Reshaping a minibinder against a HigA antidote protein

The surface this binder covers on the bacterial HigA family addiction module antidote protein is mostly helical, a patch of nonpolar side chains bordered by charged residues and a short loop. The binder is a helical miniprotein of 79 residues. No experiment stands behind what follows: the structures are computed, and so is every verdict on binding.

The target sequence is: MPTKSLDVAGQAQGPAEPIHPGEHLTEILQELGITQYRLAKTIGVPAIRIHEIVHGRRSITADSALRIGKALGMTPDFWLNLQRMYDLDVARTKTDTSTIEPLVEVSL

The binder starts as: SRTEAERESIRLQFRVLLSLPPSRALQFFNNLLESGQLDQPASGDPRENLRRVIEEGRSLARGDPEFEAYVERAERFLR

Each round makes one or two swaps in the parent sequence, meaning the best design so far, and is judged against it.

Binder Arg15 forms a salt bridge with target Glu31, while binder Val16 rests against the target's His24, Phe78 and Leu82. What do Arg15Glu and Val16Gln do together? Predicted affinity is far lower, and the model cannot place the binder reliably. Charge repulsion and a polar group in a greasy site are both plausible causes, which this round cannot separate.

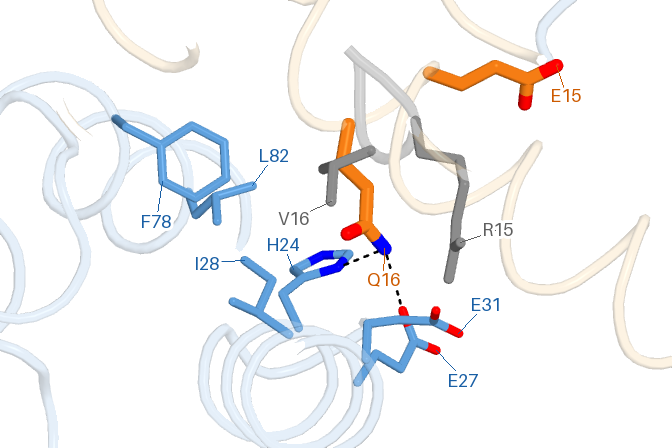
Arg15Glu and Val16Gln are shown near target His24, Glu31, Phe78 and Leu82, with old side chains gray, new ones orange and target residues blue. Here and below, any dashes link polar atoms that lie close in one sampled model; the description keeps to bonds found in a majority of the models.

In a binder loop, Gln37 hydrogen bonds to the backbone of target Gly73 and leans on target Thr75. How does Gln37Asn fare? It is a poorer predicted binder, with no dependable pose. Asparagine keeps the amide but is one carbon shorter, so it may fail to reach the target's loop.

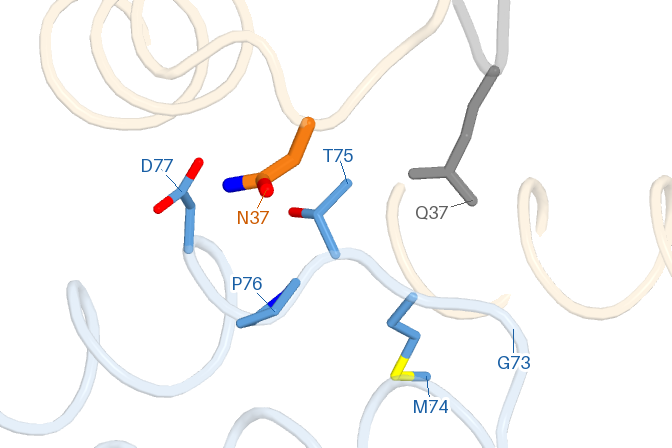
Gln37Asn is laid onto the parent's pose beside target Gly73, Met74 and Thr75.

Ser23, in the binder's second helix, makes no lasting contact with the target. Does Ser23Thr matter? Predicted binding is essentially unchanged, and the parent sequence stays. Threonine finds no partner either, and binder Phe28 loses touch with target Phe78 at no evident cost.

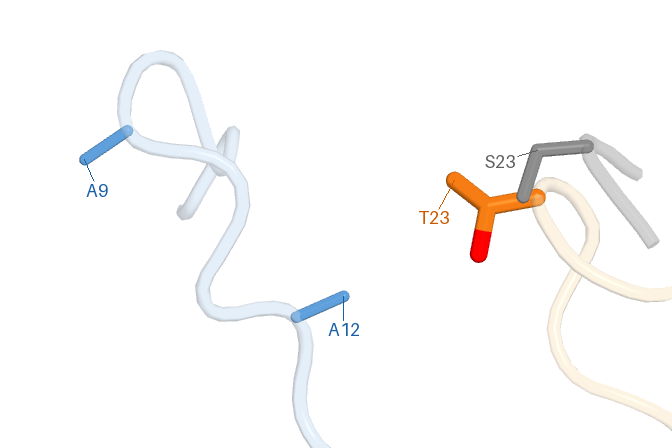
Ser23Thr appears with target Ala9 and Ala12.

In the parent, binder Phe28 lies against target Phe78, Asn81 and Leu82. What follows from Phe28Asp? The swap is predicted to impair binding, and the binder's placement becomes uncertain. A short, charged side chain probably covers little of this surface and is costly to remove from water.

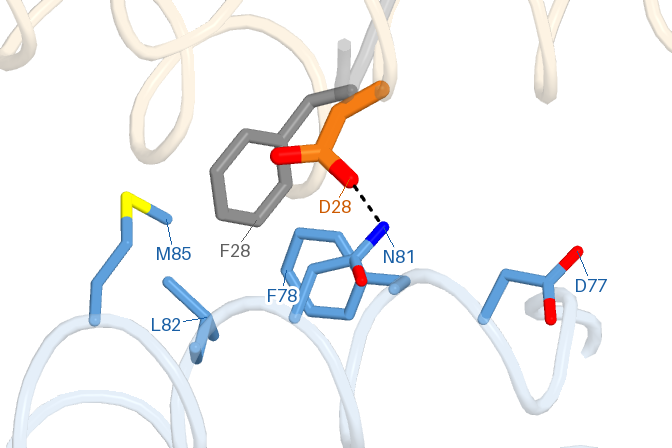
Phe28Asp is drawn with target Phe78, Asn81 and Leu82.

On the binder's first helix, Leu12 touches target Ile28, Glu31 and Leu32. What about Leu12Asn? By the model, this variant is less likely to bind, and no clear pose emerges. Asparagine is roughly leucine's shape, so the loss of nonpolar character is the likely cause.

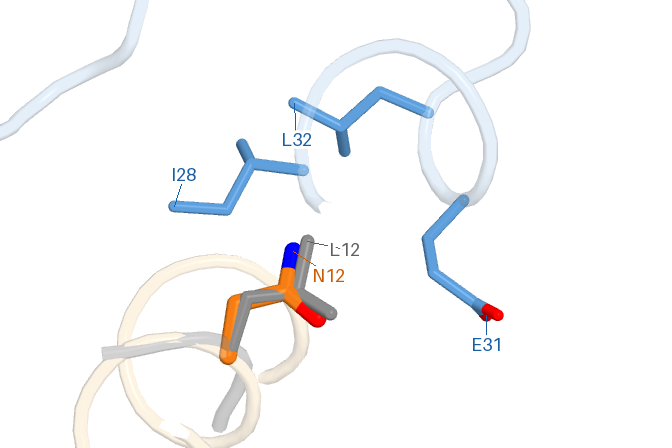
Leu12Asn is overlaid on the parent's pose near target Ile28, Glu31 and Leu32.

Return to binder Phe28 and its target neighbours Phe78, Asn81 and Leu82. What does Phe28Met bring? It gives a better predicted binder and becomes the parent sequence. Methionine keeps those partners and adds target Met85, although binder Asn31 leaves target Asp77. A flexible nonpolar chain may follow this surface more closely than a rigid ring.

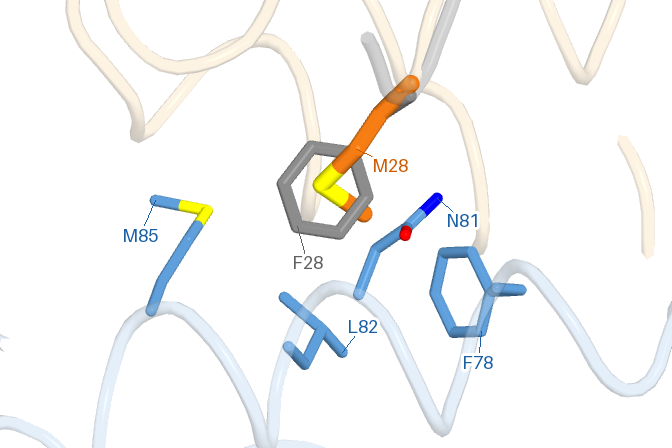
Phe28Met is shown among target Phe78, Asn81, Leu82 and Met85.

Leu20, in the loop between the binder's first two helices, also touches target Met85. How does the model respond to Leu20Asp? Predicted binding is sharply reduced, with no trustworthy pose. The swap probably strands a negative charge against nonpolar surface.

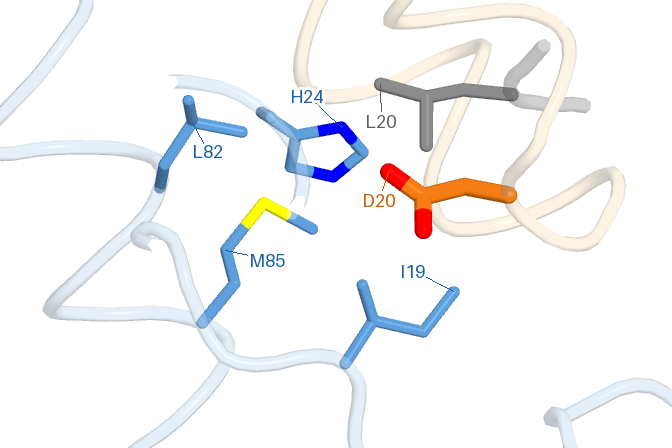
Leu20Asp appears beside target Ile19, His24, Leu82 and Met85.

Binder Met28 now spans target Phe78, Asn81, Leu82 and Met85. What happens with Met28Ile? Predicted affinity is lower, so methionine stays. Isoleucine misses Phe78 but keeps the others, while binder Val16 gains target Ile28. Both side chains are nonpolar, which suggests that isoleucine's shorter, branched shape fits less well.

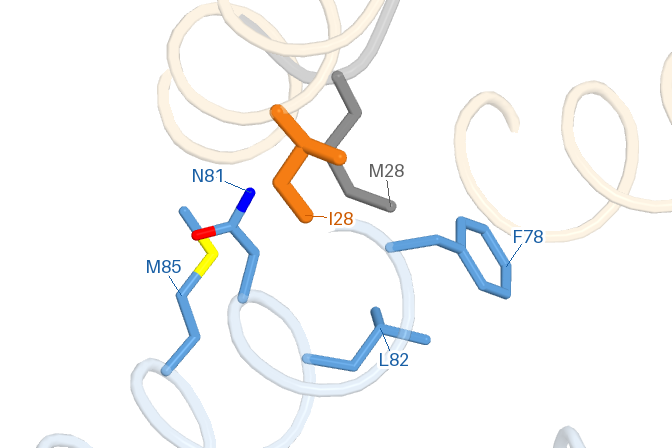
Met28Ile is drawn against target Phe78, Asn81, Leu82 and Met85.

Binder Val16 sits among target His24, Phe78 and Leu82. Where does Val16Tyr lead? The result is a much poorer predicted binder that the model cannot dock with confidence. A space that suits valine is probably too tight for a large ring bearing a hydroxyl.

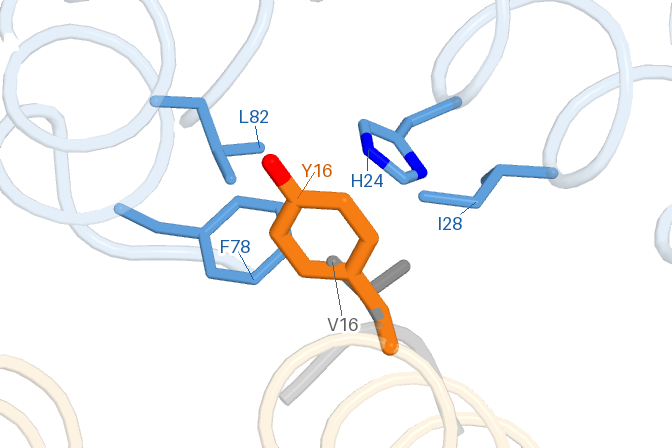
Val16Tyr is placed on the parent's pose with target His24, Ile28, Phe78 and Leu82.

Binder Gln13 contacts target Met74 and Phe78 and, in the current parent, hydrogen bonds to the backbone of target Gly73. What is the effect of Gln13Arg? It is predicted to impair binding severely, and the pose is left in doubt. Arginine may be too long for this site, and its charge hard to bury there.

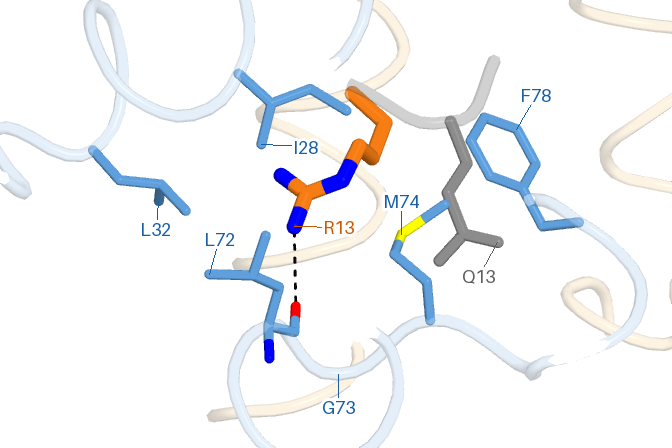
Gln13Arg is shown near target Gly73, Met74 and Phe78.

Binder Leu20 touches only target Met85, and binder Asn30 has no regular target partner. What comes of pairing Leu20Tyr with Asn30Ser? Predicted affinity is far higher, and both swaps enter the parent sequence. Tyrosine spreads across target Ile19, His24, Leu82 and Met85 and hydrogen bonds to His24. Binder Val16 adds target Ile28, and binder Asn31 gains a hydrogen bond to target Asn81. Ser30 stays out of contact, so the contacts point toward tyrosine, but neither swap is tested alone.

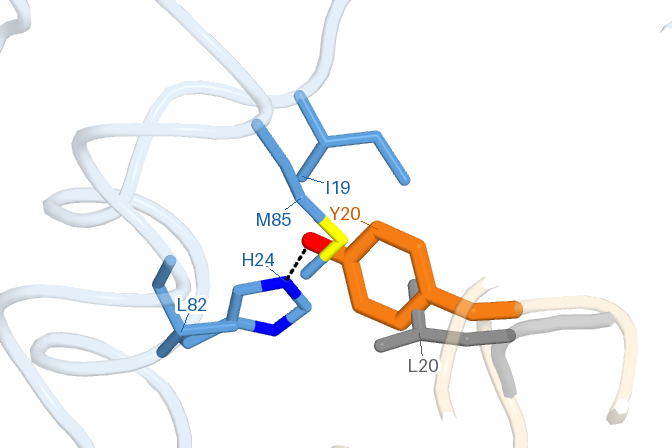
Leu20Tyr is drawn with target Ile19, His24, Leu82 and Met85.

Binder Leu17 begins against target Phe78 but by now has no consistent contact. Does Leu17Ile make a difference? Predicted binding is improved, and the swap is carried forward. Isoleucine only grazes Phe78, yet the binder shifts. Its Ser35 now meets target Thr75 and Asp77, hydrogen bonding to Thr75, and its Glu8 moves clear of the like-charged target Glu31, while its Met28 gives up target Phe78 and Asn81. The benefit may come from this reseating.

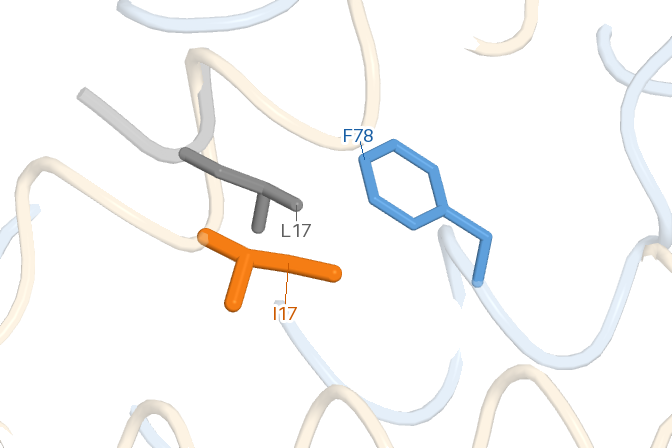
Leu17Ile appears next to target Phe78.

Binder Ser9 hydrogen bonds to the backbone of target Leu72 and Gly73, while binder Gly36 just brushes target Thr75. How do Ser9Leu and Gly36Glu perform together? The model finds this variant far less likely to bind. Leu9 lies against target Gly73 and Met74, and Glu36 against Thr75, but the Ser9 hydrogen bonds are gone and binder Ser35 loses its contacts. Either the missing hydroxyl or the loss of glycine's flexibility could be responsible.

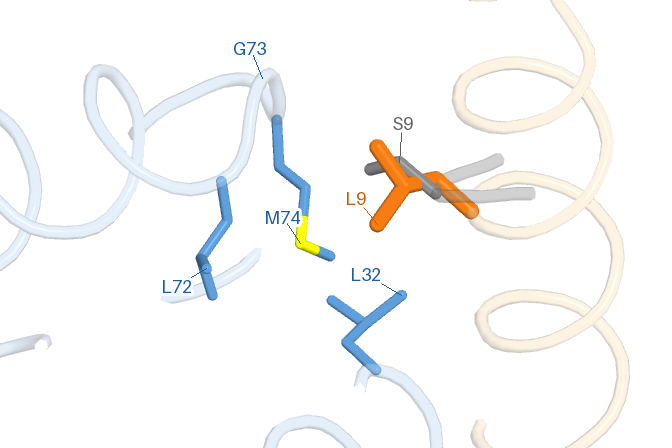
Ser9Leu is shown with target Leu32, Leu72, Gly73 and Met74.

Leu50, in the binder's third helix, has no persistent contact with the target. What does Leu50Glu do? Predicted binding is greatly reduced. Glutamate makes no steady contact either, so the interface offers no explanation. Perhaps leucine helps hold the binder's own helices together and a charge disturbs them.

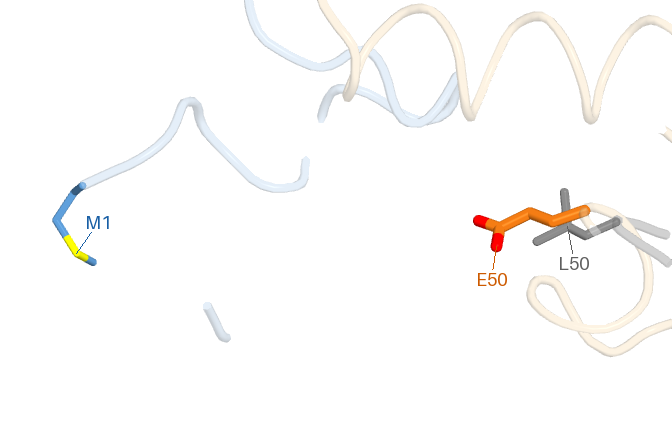
Leu50Glu is drawn with target Met1.

Binder Gln37 now rests on target Thr75 and hydrogen bonds to the backbone of both Gly73 and Thr75. How does Gln37Met compare? Predicted affinity is about the same, and the parent keeps glutamine. Methionine lies against target Met74 and Thr75, binder Glu8 gains target Leu32, and binder Ser35 loses its hydrogen bond. Added nonpolar contact may offset the lost polar bonds.

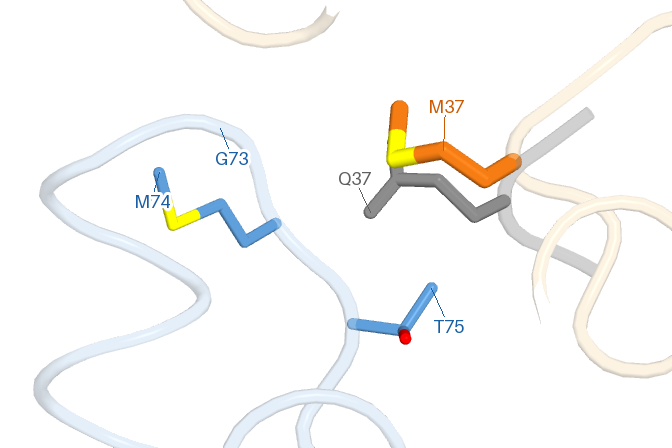
Gln37Met appears beside target Gly73, Met74 and Thr75.

Binder Tyr20 covers target Ile19, His24, Leu82 and Met85, with a hydrogen bond to His24. What changes with Tyr20His? Predicted binding holds roughly level, and tyrosine stays. Histidine retains only the hydrogen bond, which suggests that a ring able to bond with His24 matters more than broad coverage.

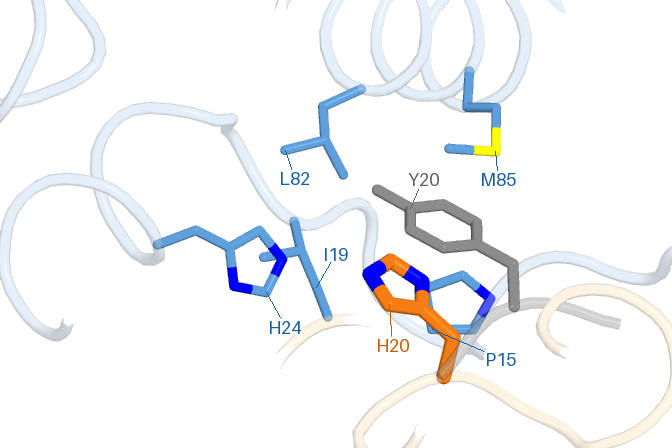
Tyr20His is shown among target Ile19, His24, Leu82 and Met85.

Binder Arg24 forms a salt bridge with target Asp89 but also sits near the positive target Arg92. Which way does Arg24Met tip the balance? It makes a far poorer predicted binder. Methionine touches target Gly14 and Met85, but the salt bridge disappears, binder Tyr20 loses target Ile19, and binder Ser35 loses its hydrogen bond and its contact with target Asp77. The attraction to Asp89 apparently outweighs any repulsion from Arg92.

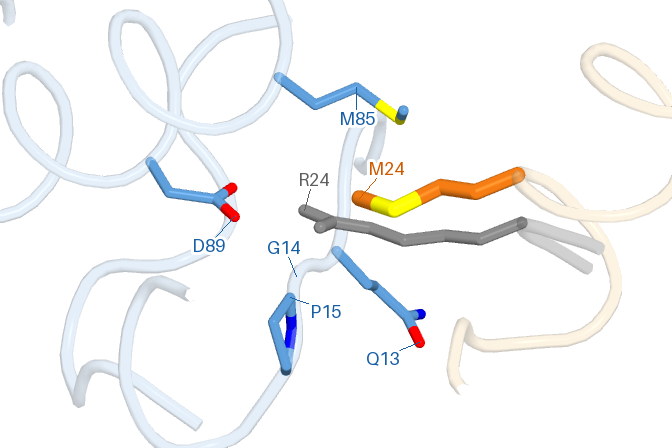
Arg24Met is drawn near target Gly14, Met85 and Asp89.

Binder Gln37 still holds the backbone of target Gly73 and Thr75. What about Gln37Leu? Predicted affinity is lower, and the swap is dropped. Leucine touches only Thr75. Binder Ser9 and Ser35 lose hydrogen bonds to target Leu72 and Thr75 respectively, binder Leu12 leaves target Ile28, and binder Glu66 nears the like-charged target Glu31. Taken with asparagine and methionine, this suggests that position 37 needs a long side chain without an early branch.

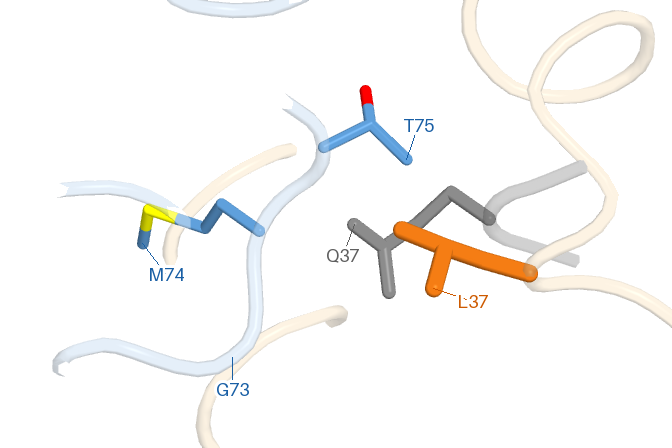
Gln37Leu appears with target Gly73, Met74 and Thr75.

The best design overall carries Leu17Ile, Leu20Tyr, Phe28Met and Asn30Ser. It is a far better predicted binder than the starting design, and its interface is modelled with confidence.

Its sequence is: SRTEAERESIRLQFRVILSYPPSRALQMFSNLLESGQLDQPASGDPRENLRRVIEEGRSLARGDPEFEAYVERAERFLR

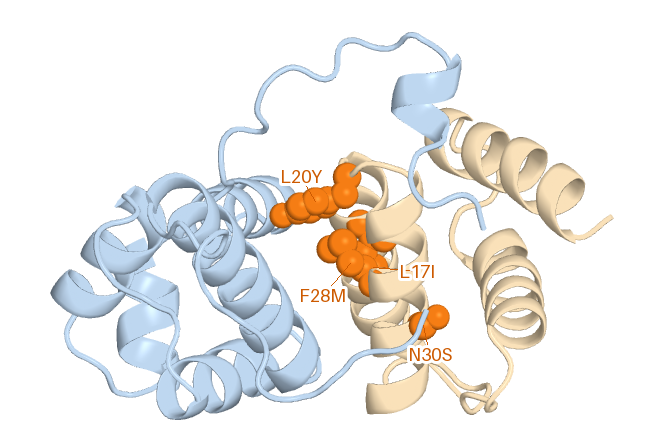
The whole final complex shows the target in pale blue and the binder in pale orange, with side chains that differ from the start as orange spheres.

What, then, does this target want from a binder? The predictions favor a nonpolar centre with closely fitted shapes: binder Leu12 against target Ile28 and Leu32, a small Val16 among target His24, Ile28, Phe78 and Leu82, and a flexible Met28 beside target Met85. At binder position 20 they favor a ring that can hydrogen bond to target His24, either tyrosine or histidine. At 17 they prefer isoleucine to leucine, perhaps for how it seats the binder.

Around that centre, the favored design holds the target loop from Leu72 to Thr75 with binder Ser9, Ser35 and a long side chain at 37, where glutamine and methionine serve about equally. It keeps a neutral Gln13 against target Met74 and Phe78, and a positive Arg24 facing target Asp89. The predictions argue against aspartate at binder positions 20 and 28, asparagine at 12, arginine at 13, a bulky ring at 16 and shorter side chains at 37. They also warn against placing a negative charge at Leu50, even though it makes no steady contact with the target.